The target is a response regulatory domain-containing protein from Rhizobiaceae.

Target sequence: MGGSARKLIVVDDDPVDVRFVMRAFSDAGSMIEITHVADAELASDRLDREAFDYILLDINMPGTSGMDLLKRLRGRARTAVTPVIMLSSSSSTADVNRAYENGANAYAVKPSTLSGYRDFAEGFTRFWVDVAVSP

Starting binder sequence: QNILDFDSKEEAKENLKILEELIELFKEAKKEPPSEEKAEKVKKLKQKLEILFGFLEEAVAKGIFKNKIFKKQLKKLEEEFEKEVSQ

A model of the two together, with the target as the first chain:
């Protein structure tokens, strides 16, 4: 029952959105150690060398997209079952369906408000960190 | 365990710089010809600005930033943004 820090990697090229995410988790008092990587190829390399409990993944990035990274991660033993939560500006049914088809565990749309980001971080923490059993 | 100080003077200065940059992008996007692409760009920039102002306004309300220069600059940027939204 010990409370130990969980490791979250955030893959997103937009430093403003990452700032919102990191502040929201801090405000929620989450026991999460956050690593940010702005590039899908750098994230791929990092995930080959280091285990993470959760991956928070944006779709739209220059170069390799988050969708392409997701497919790649699901083909690797280390990340085959690691929880991947999409956090994207897109609410399109096509993107949602494709993410789940490619093995995403959840899909959230980037909030449009301060309270939305806080709600996201609290919900993430309560389900993934406090309740869900990690593989 | 490293604890990030999101309300530090260093972070406040960086957030003010980001606000200035986002306001300029917002102004430039509003000058583009009418289109669905422009409307979506303007909407997303407005949302980012509102969120970032919210974080900074809370820090001021909590008394974390006592420097009058930072408060004055934040207020000036808030007024500039509100004017741009109302146009």
């Amino acid at each position: 029952m010990g409370g130990s820090a969980r490791k979250l990697i955030v893959v997103d090229d937009d430093p403003v959105d990452v700032r919102f995410v990191m502040r929201a988790f801090s405000d929620a008092g989450s026991m999460i150690e956050i690593t940010h990587v702005a590039d899908a190829e750098l994230a791929s390399d990092r995930l080959d060398r280091e285990a993470f409990d959760y991956i928070l993944l944006d779709i739209n990035m220059p170069g390799t997209s988050g969708m392409d990274l997701l497919k790649r991660l699901r083909g690797r033993a280390r990340t085959a079952v690691t929880p991947v939560i999409m956090l994207s500006s897109s609410s399109s049914t096509a993107d949602v369906n494709r993410a789940y088809e490619n093995g995403a565990n959840a899909y959230a749309v980037k909030p449009s408000t301060l309270s939305g980001y806080r709600d996201f971080a609290e919900g993430f923490t309560r389900f993934w960190v406090d309740v869900a059993v990690s593989p | 365990q490293n604890i990030l100080d999101f309300d530090s003077k260093e972070e406040a200065k960086e957030n003010l710089k980001i606000l200035e940059e986002l306001i300029e992008l917002f102004k430039e996007a509003k000058k583009e010809p009418p289109s669905e692409e422009k409307a979506e760009k303007v909407k997303k920039l407005k949302q980012k600005l509102e969120i970032l102002f919210g974080f900074l306004e809370e820090a001021v309300a909590k008394g974390i930033f006592k420097n009058k220069i930072f408060k004055k600059q934040l207020k000036k940027l808030e007024e500039e943004f509100e004017k741009e939204v109302s146009q």

Every structure and effect described here is a computed prediction, and none has been confirmed by experiment.

## Candidate 1

What happens when the binder takes isoleucine 18 to valine, phenylalanine 55 to histidine and glutamate 58 to glutamine? On the target, Ile18 rests against Arg19, Phe55 lies on Phe20, Arg23 and Leu114, and Glu58 forms a salt bridge with Arg118.

Prediction: Computed binding goes down, so the starting design remains the template. His55 keeps the same neighbours, but Val18 only grazes the target and Gln58 loses the salt bridge. Any of the three could be responsible.

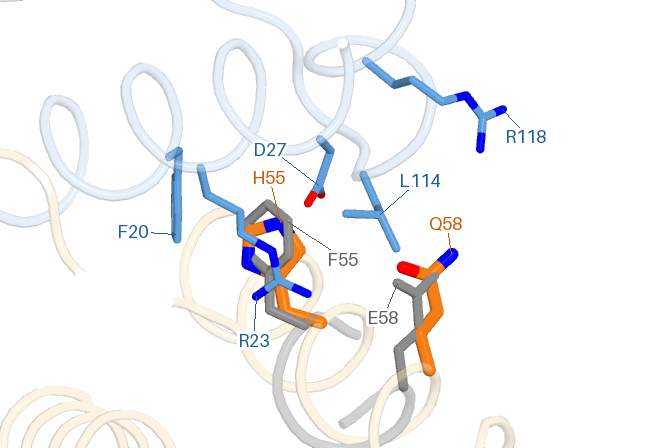
Phenylalanine 55 to histidine and glutamate 58 to glutamine near target Phe20, Arg23, Leu114 and Arg118, with old side chains gray, new ones orange and target residues blue. The close-ups each come from a single predicted structure, whose polar contacts are dashed; only those that persist from model to model count as bonds in the text.

## Candidate 2

How do asparagine 15 to phenylalanine, lysine 44 to arginine and glutamate 58 to isoleucine fare? Asn15 hydrogen-bonds to target Arg19, Lys44 brushes Ser89, and Glu58 pairs with Arg118.

Prediction: This is a far poorer predicted binder, with no reliable placement on the target. Replacing two polar partners of target arginines with hydrophobic groups is a plausible cause.

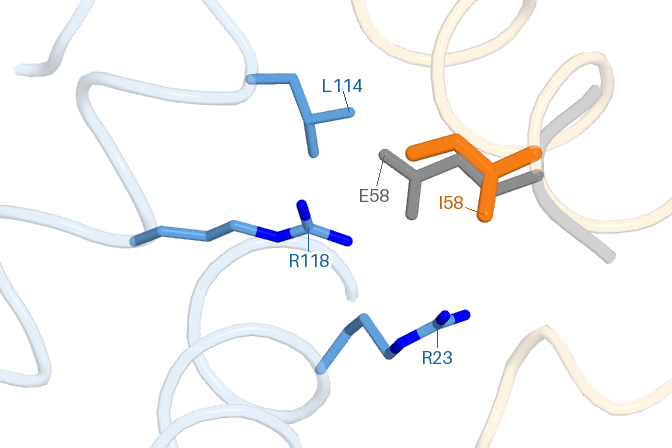
Glutamate 58 to isoleucine beside target Arg23, Leu114 and Arg118.

## Candidate 3

What about glutamate 14 to asparagine, isoleucine 51 to glutamine and phenylalanine 55 to tryptophan? Glu14 skims target Arg19, Ile51 nestles among Phe20, Ser112, Thr113, Leu114 and Tyr117, and Phe55 covers Phe20, Arg23 and Leu114.

Prediction: The trio is predicted to diminish binding sharply, leaving the pose uncertain. A polar amide and a bulkier ring may both fit this largely hydrophobic patch badly, though neither is tested alone.

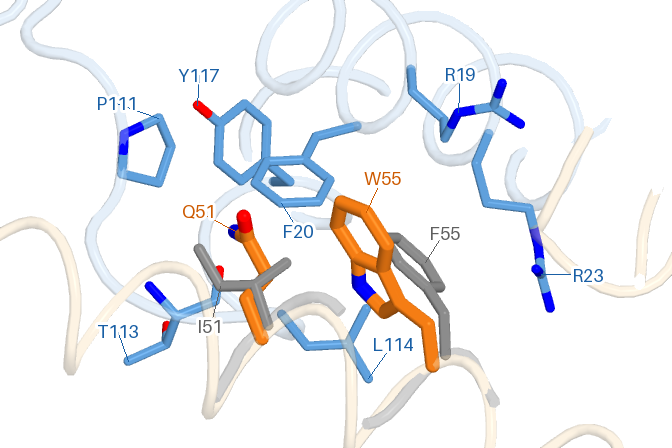
Phenylalanine 55 to tryptophan and isoleucine 51 to glutamine, overlaid on the earlier pose near target Phe20, Leu114 and Tyr117.

## Candidate 4

What does aspartate 7 to proline do? This binder loop residue makes a salt bridge with target Arg23.

Prediction: Computed binding falls. Pro7 hardly reaches Arg23, and binder Phe6 leaves target Met22, while other salt bridges rearrange. The lost charge pair or a stiffened loop could explain the drop.

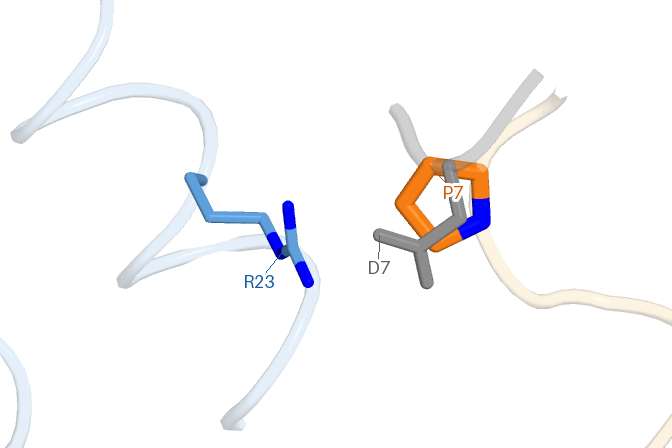
Aspartate 7 to proline beside target Arg23.

## Candidate 5

What follows from lysine 48 to glutamate? Lys48 lies across target Val16 and Phe20 and ends in a salt bridge with Asp14.

Prediction: Computed binding plunges, and no dependable complex emerges. The reversed charge probably turns attraction into repulsion near target Asp14 and Asp17.

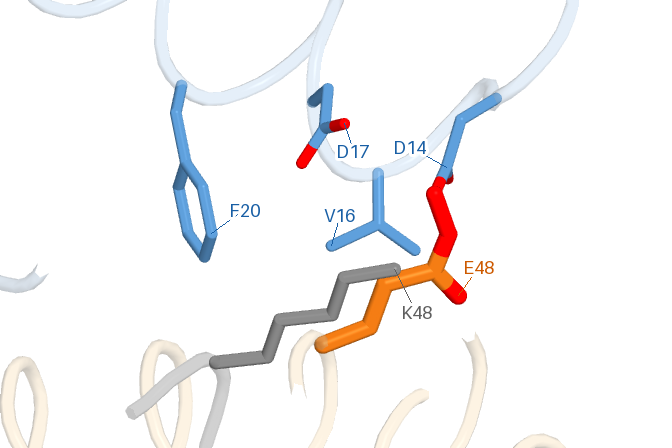
Lysine 48 to glutamate near target Asp14, Val16, Asp17 and Phe20.

## Candidate 6

How does phenylalanine 55 to methionine compare? The ring sits against target Phe20, Arg23 and Leu114.

Prediction: The substitution is predicted to boost binding, and this candidate becomes the template. Met55 keeps all three neighbours, and binder Glu58 gains a salt bridge with target Arg23. A flexible hydrophobic chain may settle here more easily than a ring.

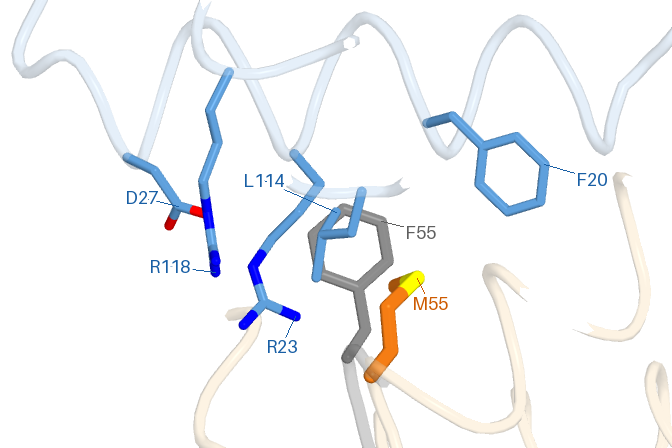
Phenylalanine 55 to methionine among target Phe20, Arg23 and Leu114.

## Candidate 7

What is the effect of isoleucine 51 to leucine? Ile51 touches target Phe20, Ser112, Thr113, Leu114 and Tyr117.

Prediction: The result is a much poorer predicted binder. Leu51 no longer reaches Tyr117, and binder contacts with target Met22, Ser26 and Ser89 also disappear. Leucine is the same size but branches differently, so this site seems to select for shape as well as hydrophobicity.

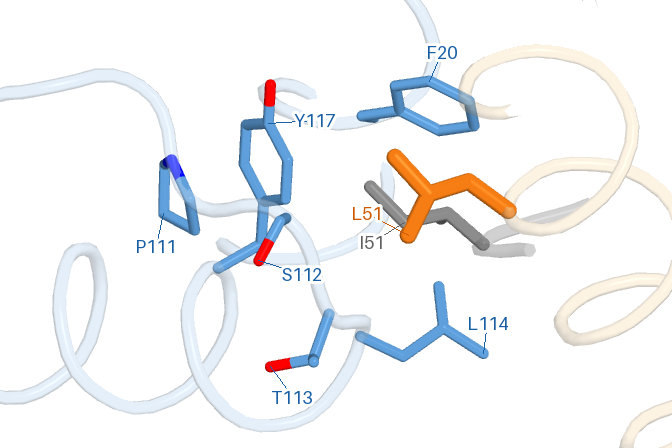
Isoleucine 51 to leucine among target Phe20, Ser112, Thr113, Leu114 and Tyr117.

## Candidate 8

What comes of isoleucine 18 to leucine, lysine 48 to glutamate and leucine 52 to arginine? Ile18 leans on target Arg19, Lys48 meets Asp14, Val16 and Phe20, and Leu52 presses on Phe20.

Prediction: Computed binding drops steeply, without a trustworthy pose. Glu48 does this by itself, so little can be learned about the other two substitutions.

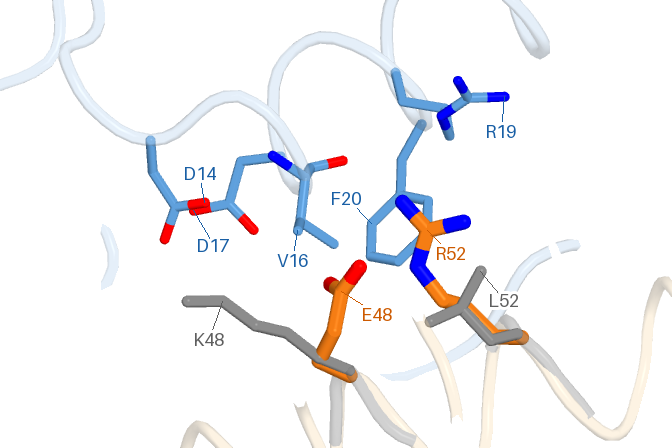
Lysine 48 to glutamate and leucine 52 to arginine, overlaid on the earlier pose near target Asp14, Val16 and Phe20.

## Candidate 9

How about aspartate 7 to phenylalanine, asparagine 15 to glutamine and lysine 48 to arginine? Asp7 now only brushes target Arg23, Asn15 hydrogen-bonds to Arg19, and Lys48 pairs with Asp14 over Val16 and Phe20.

Prediction: Together they are predicted to diminish binding greatly, and the binder's position is unresolved. Keeping a positive charge at 48 does not suffice in this combination. Arginine's broader tip may fit badly, but the other substitutions could equally be at fault.

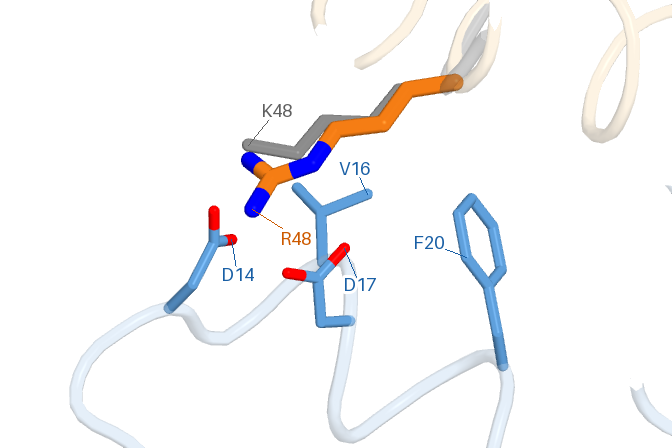
Lysine 48 to arginine, overlaid on the earlier pose near target Asp14, Val16, Asp17 and Phe20.

## Candidate 10

What do phenylalanine 6 to proline and lysine 44 to arginine bring? Phe6 lies against target Met22, Arg23 and Ser26, while Lys44 hydrogen-bonds to Ser89.

Prediction: Computed binding goes up, and both substitutions enter the template. Pro6 touches only Arg23. Arg44 rests on Ser89 and forms salt bridges with target Asp14 and Asp17, despite the positive Lys110 nearby. Those charge pairs may drive the gain, although proline could also help by steadying the loop.

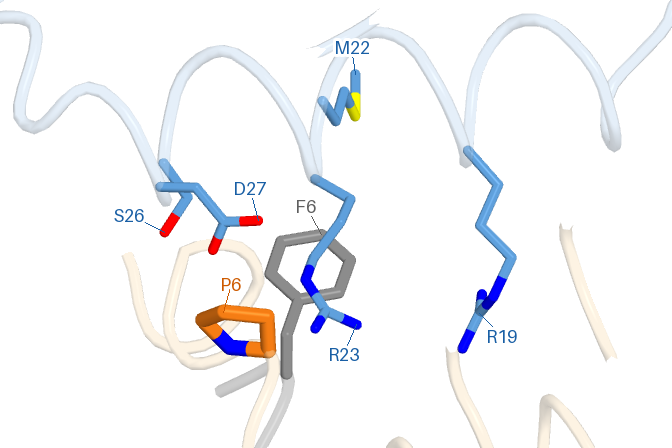
Phenylalanine 6 to proline near target Met22, Arg23 and Ser26.

## Candidate 11

What happens with isoleucine 3 to methionine and asparagine 15 to aspartate? Ile3 contacts target Met22, and Asn15 hydrogen-bonds to Arg19.

Prediction: Computed binding holds about level, so the template stands. Asp15 forms salt bridges with target Arg19 and Arg23. However, Met3 has no lasting contact, binder Arg44 lets go of Asp14, and binder Glu58 lets go of Arg23. The gains and losses may cancel.

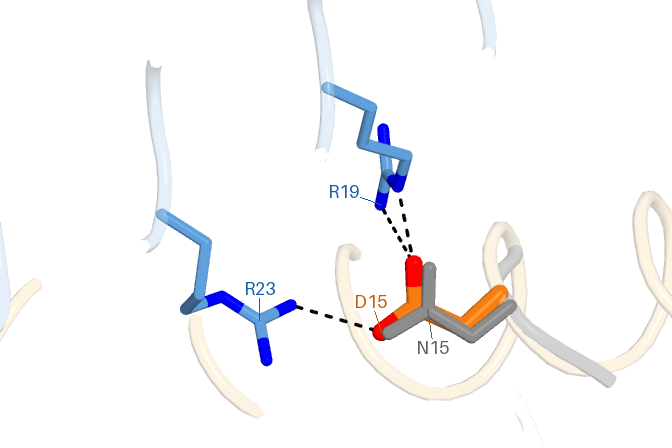
Asparagine 15 to aspartate beside target Arg19 and Arg23.

## Candidate 12

What about isoleucine 18 to serine with leucine 25 to glutamate? Ile18 rests on target Arg19, whereas Leu25 has no consistent target contact.

Prediction: This is a comparable predicted binder, and neither substitution is kept. Ser18 hydrogen-bonds to Arg19, perhaps making up for the lost packing, and Glu25 stays clear of the target. Binder Arg44 trades target Asp14 and Ser89 for Lys110, Pro111 and Tyr117.

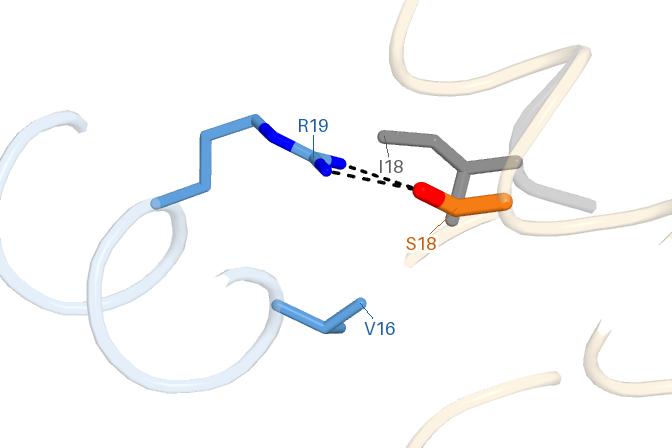
Isoleucine 18 to serine near target Val16 and Arg19.

## Candidate 13

How do asparagine 15 to aspartate, glutamate 37 to alanine and glycine 54 to alanine fare? Asn15 hydrogen-bonds to target Arg19, Glu37 makes no regular contact, and Gly54 just reaches Leu114.

Prediction: This is a better predicted binder, and it becomes the template. Asp15 again pairs with Arg19 and Arg23, Ala37 stays off the interface, and Ala54 sits against Leu114. Its methyl group may fill a gap and stabilize the helix. Since Asp15 brings no net gain in candidate 11, the alanines may matter, but no substitution is isolated.

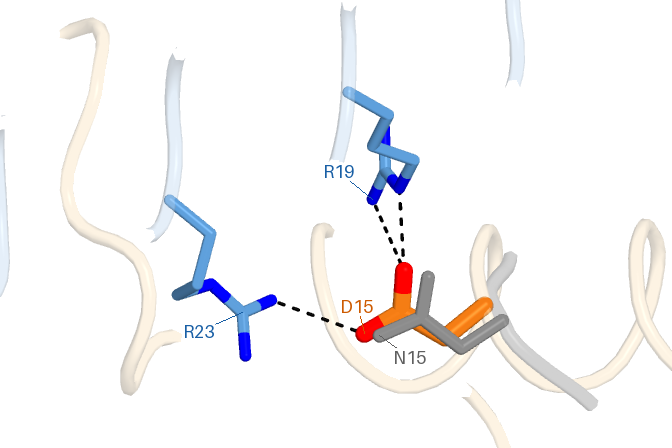
Asparagine 15 to aspartate with target Arg19 and Arg23.

## Candidate 14

What do isoleucine 3 to methionine and aspartate 7 to glycine do? Neither loop residue consistently touches the target in this template.

Prediction: Computed binding hardly moves, and the template is retained. Met3 stays away, Gly7 grazes target Arg23, and binder Glu11 gains a salt bridge with that arginine. Asp7 seems dispensable here, perhaps because acidic residues on the first helix serve Arg23 instead.

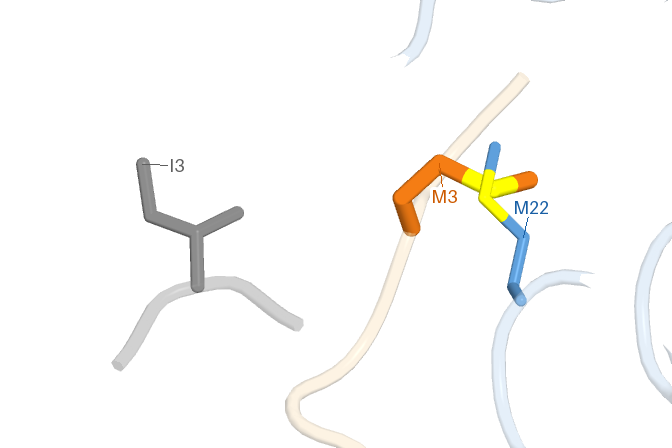
Isoleucine 3 to methionine near target Met22, with the old binder overlaid on the new pose.

## Candidate 15

What follows from lysine 48 to threonine and isoleucine 51 to valine? Lys48 engages target Asp14, Val16 and Phe20, and Ile51 contacts Phe20, Ser112, Thr113, Leu114 and Tyr117.

Prediction: The pair is predicted to diminish binding severely. Thr48 keeps its packing but loses the salt bridge, Val51 loses Ser112, and the binder's first helix sheds contacts with target Arg19 and Arg23. The shorter side chains probably anchor less well, though their shares cannot be separated.

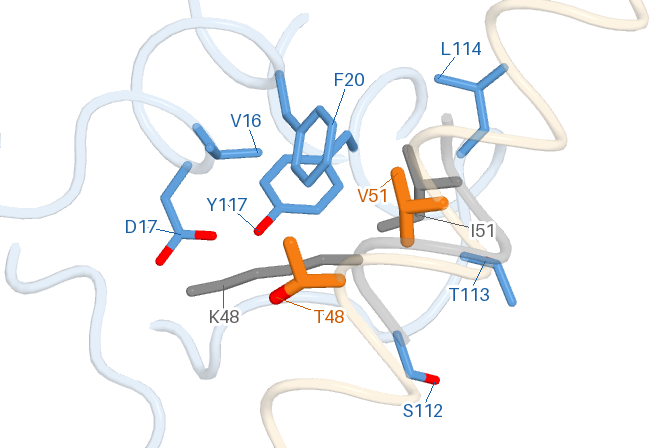
Isoleucine 51 to valine and lysine 48 to threonine near target Val16, Phe20, Ser112 and Tyr117.

## Candidate 16

How do isoleucine 18 to serine and glutamate 50 to serine compare? Ile18 leans on target Arg19, and Glu50 has no stable contact.

Prediction: Computed binding is essentially unchanged, leaving the template in place. Ser18 only skims target Val16, and Ser50 stays off the interface. New hydrogen bonds from binder Arg44 to target Pro111 and Tyr117 may offset contacts lost around Arg19 and Arg23.

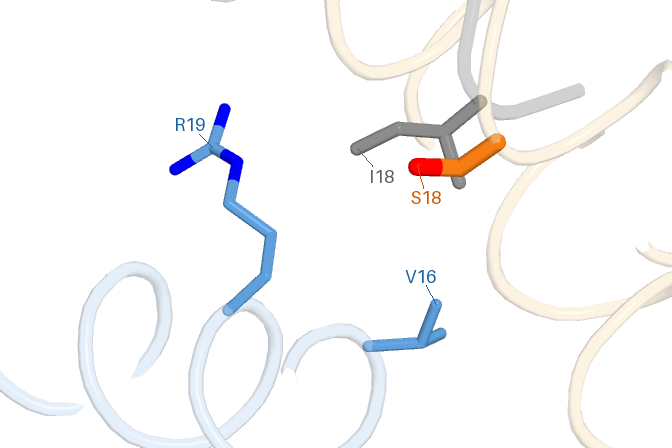
Isoleucine 18 to serine beside target Val16 and Arg19.

## Candidate 17

What comes of glutamine 1 to serine and isoleucine 3 to methionine? Neither residue keeps a contact with the target.

Prediction: The pair is predicted to leave binding much as it is, and is not adopted. Both new side chains remain off the interface, which likely explains the indifference.

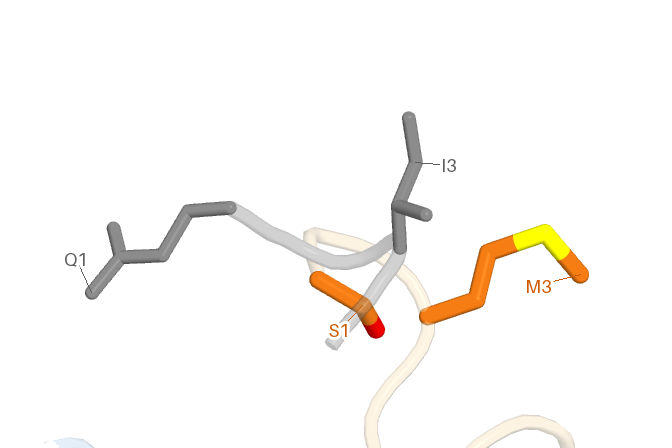
Glutamine 1 to serine and isoleucine 3 to methionine, with the old binder overlaid on the new pose and no target residue near enough to draw.

## Candidate 18

What happens with isoleucine 3 to methionine, aspartate 7 to glycine and glutamine 73 to lysine? None of the three touches the target consistently.

Prediction: This is a similar predicted binder, and the template stays. Met3 reaches target Met22, Gly7 brushes Arg23, and Lys73 makes no lasting contact. Such peripheral touches appear to add little.

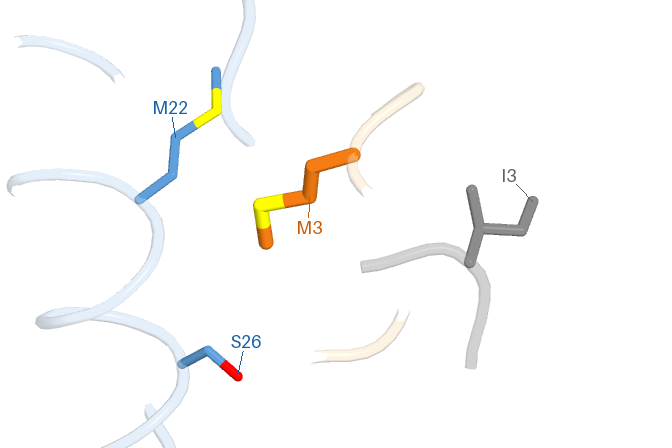
Isoleucine 3 to methionine near target Met22 and Ser26, with the old binder overlaid on the new pose.

## What does this target want from a binder?

Candidate 13 is the best overall, a far better predicted binder than the start, with a confidently modelled interface. It carries Pro6, Asp15, Ala37, Arg44, Ala54 and Met55.

Final binder sequence: QNILDPDSKEEAKEDLKILEELIELFKEAKKEPPSEAKAEKVKRLKQKLEILFAMLEEAVAKGIFKNKIFKKQLKKLEEEFEKEVSQ

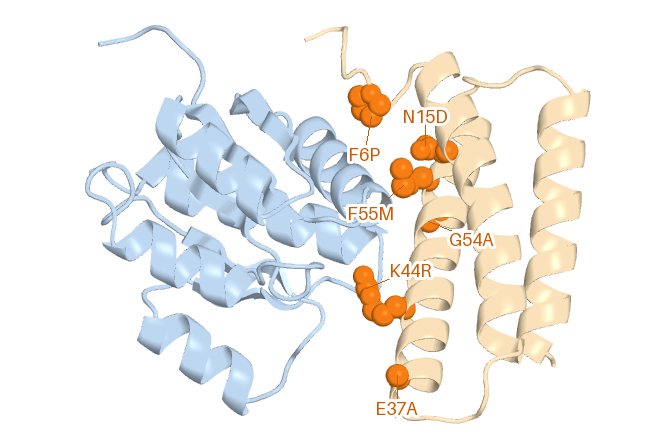
The final complex, with the target pale blue, the binder pale orange and side chains that differ from the start as orange spheres.

The predictions favor a closely fitted hydrophobic centre on the binder's second helix, covering target Phe20, Leu114 and Tyr117. Isoleucine at 51 and methionine at 55 have the clearest support, with Leu52 and Ala54 completing the patch.

Around it they favor complementary charges. Binder Lys48 and Arg44 face target Asp14 and Asp17, binder Glu11 and Asp15 meet the Arg19 and Arg23 patch, and binder Glu58 pairs with Arg118. Of these, only Lys48 is tested alone. Binder positions 1, 3, 18, 25, 50 and 73 appear tolerant of the substitutions that leave computed binding level.

The predictions argue against a negative charge at 48, even a subtle reshaping of Ile51, and proline at 7 in the starting loop. Less certainly, since these occur only in combinations, they disfavor shortening Lys48, placing histidine or tryptophan at 55, and removing the acid at 58.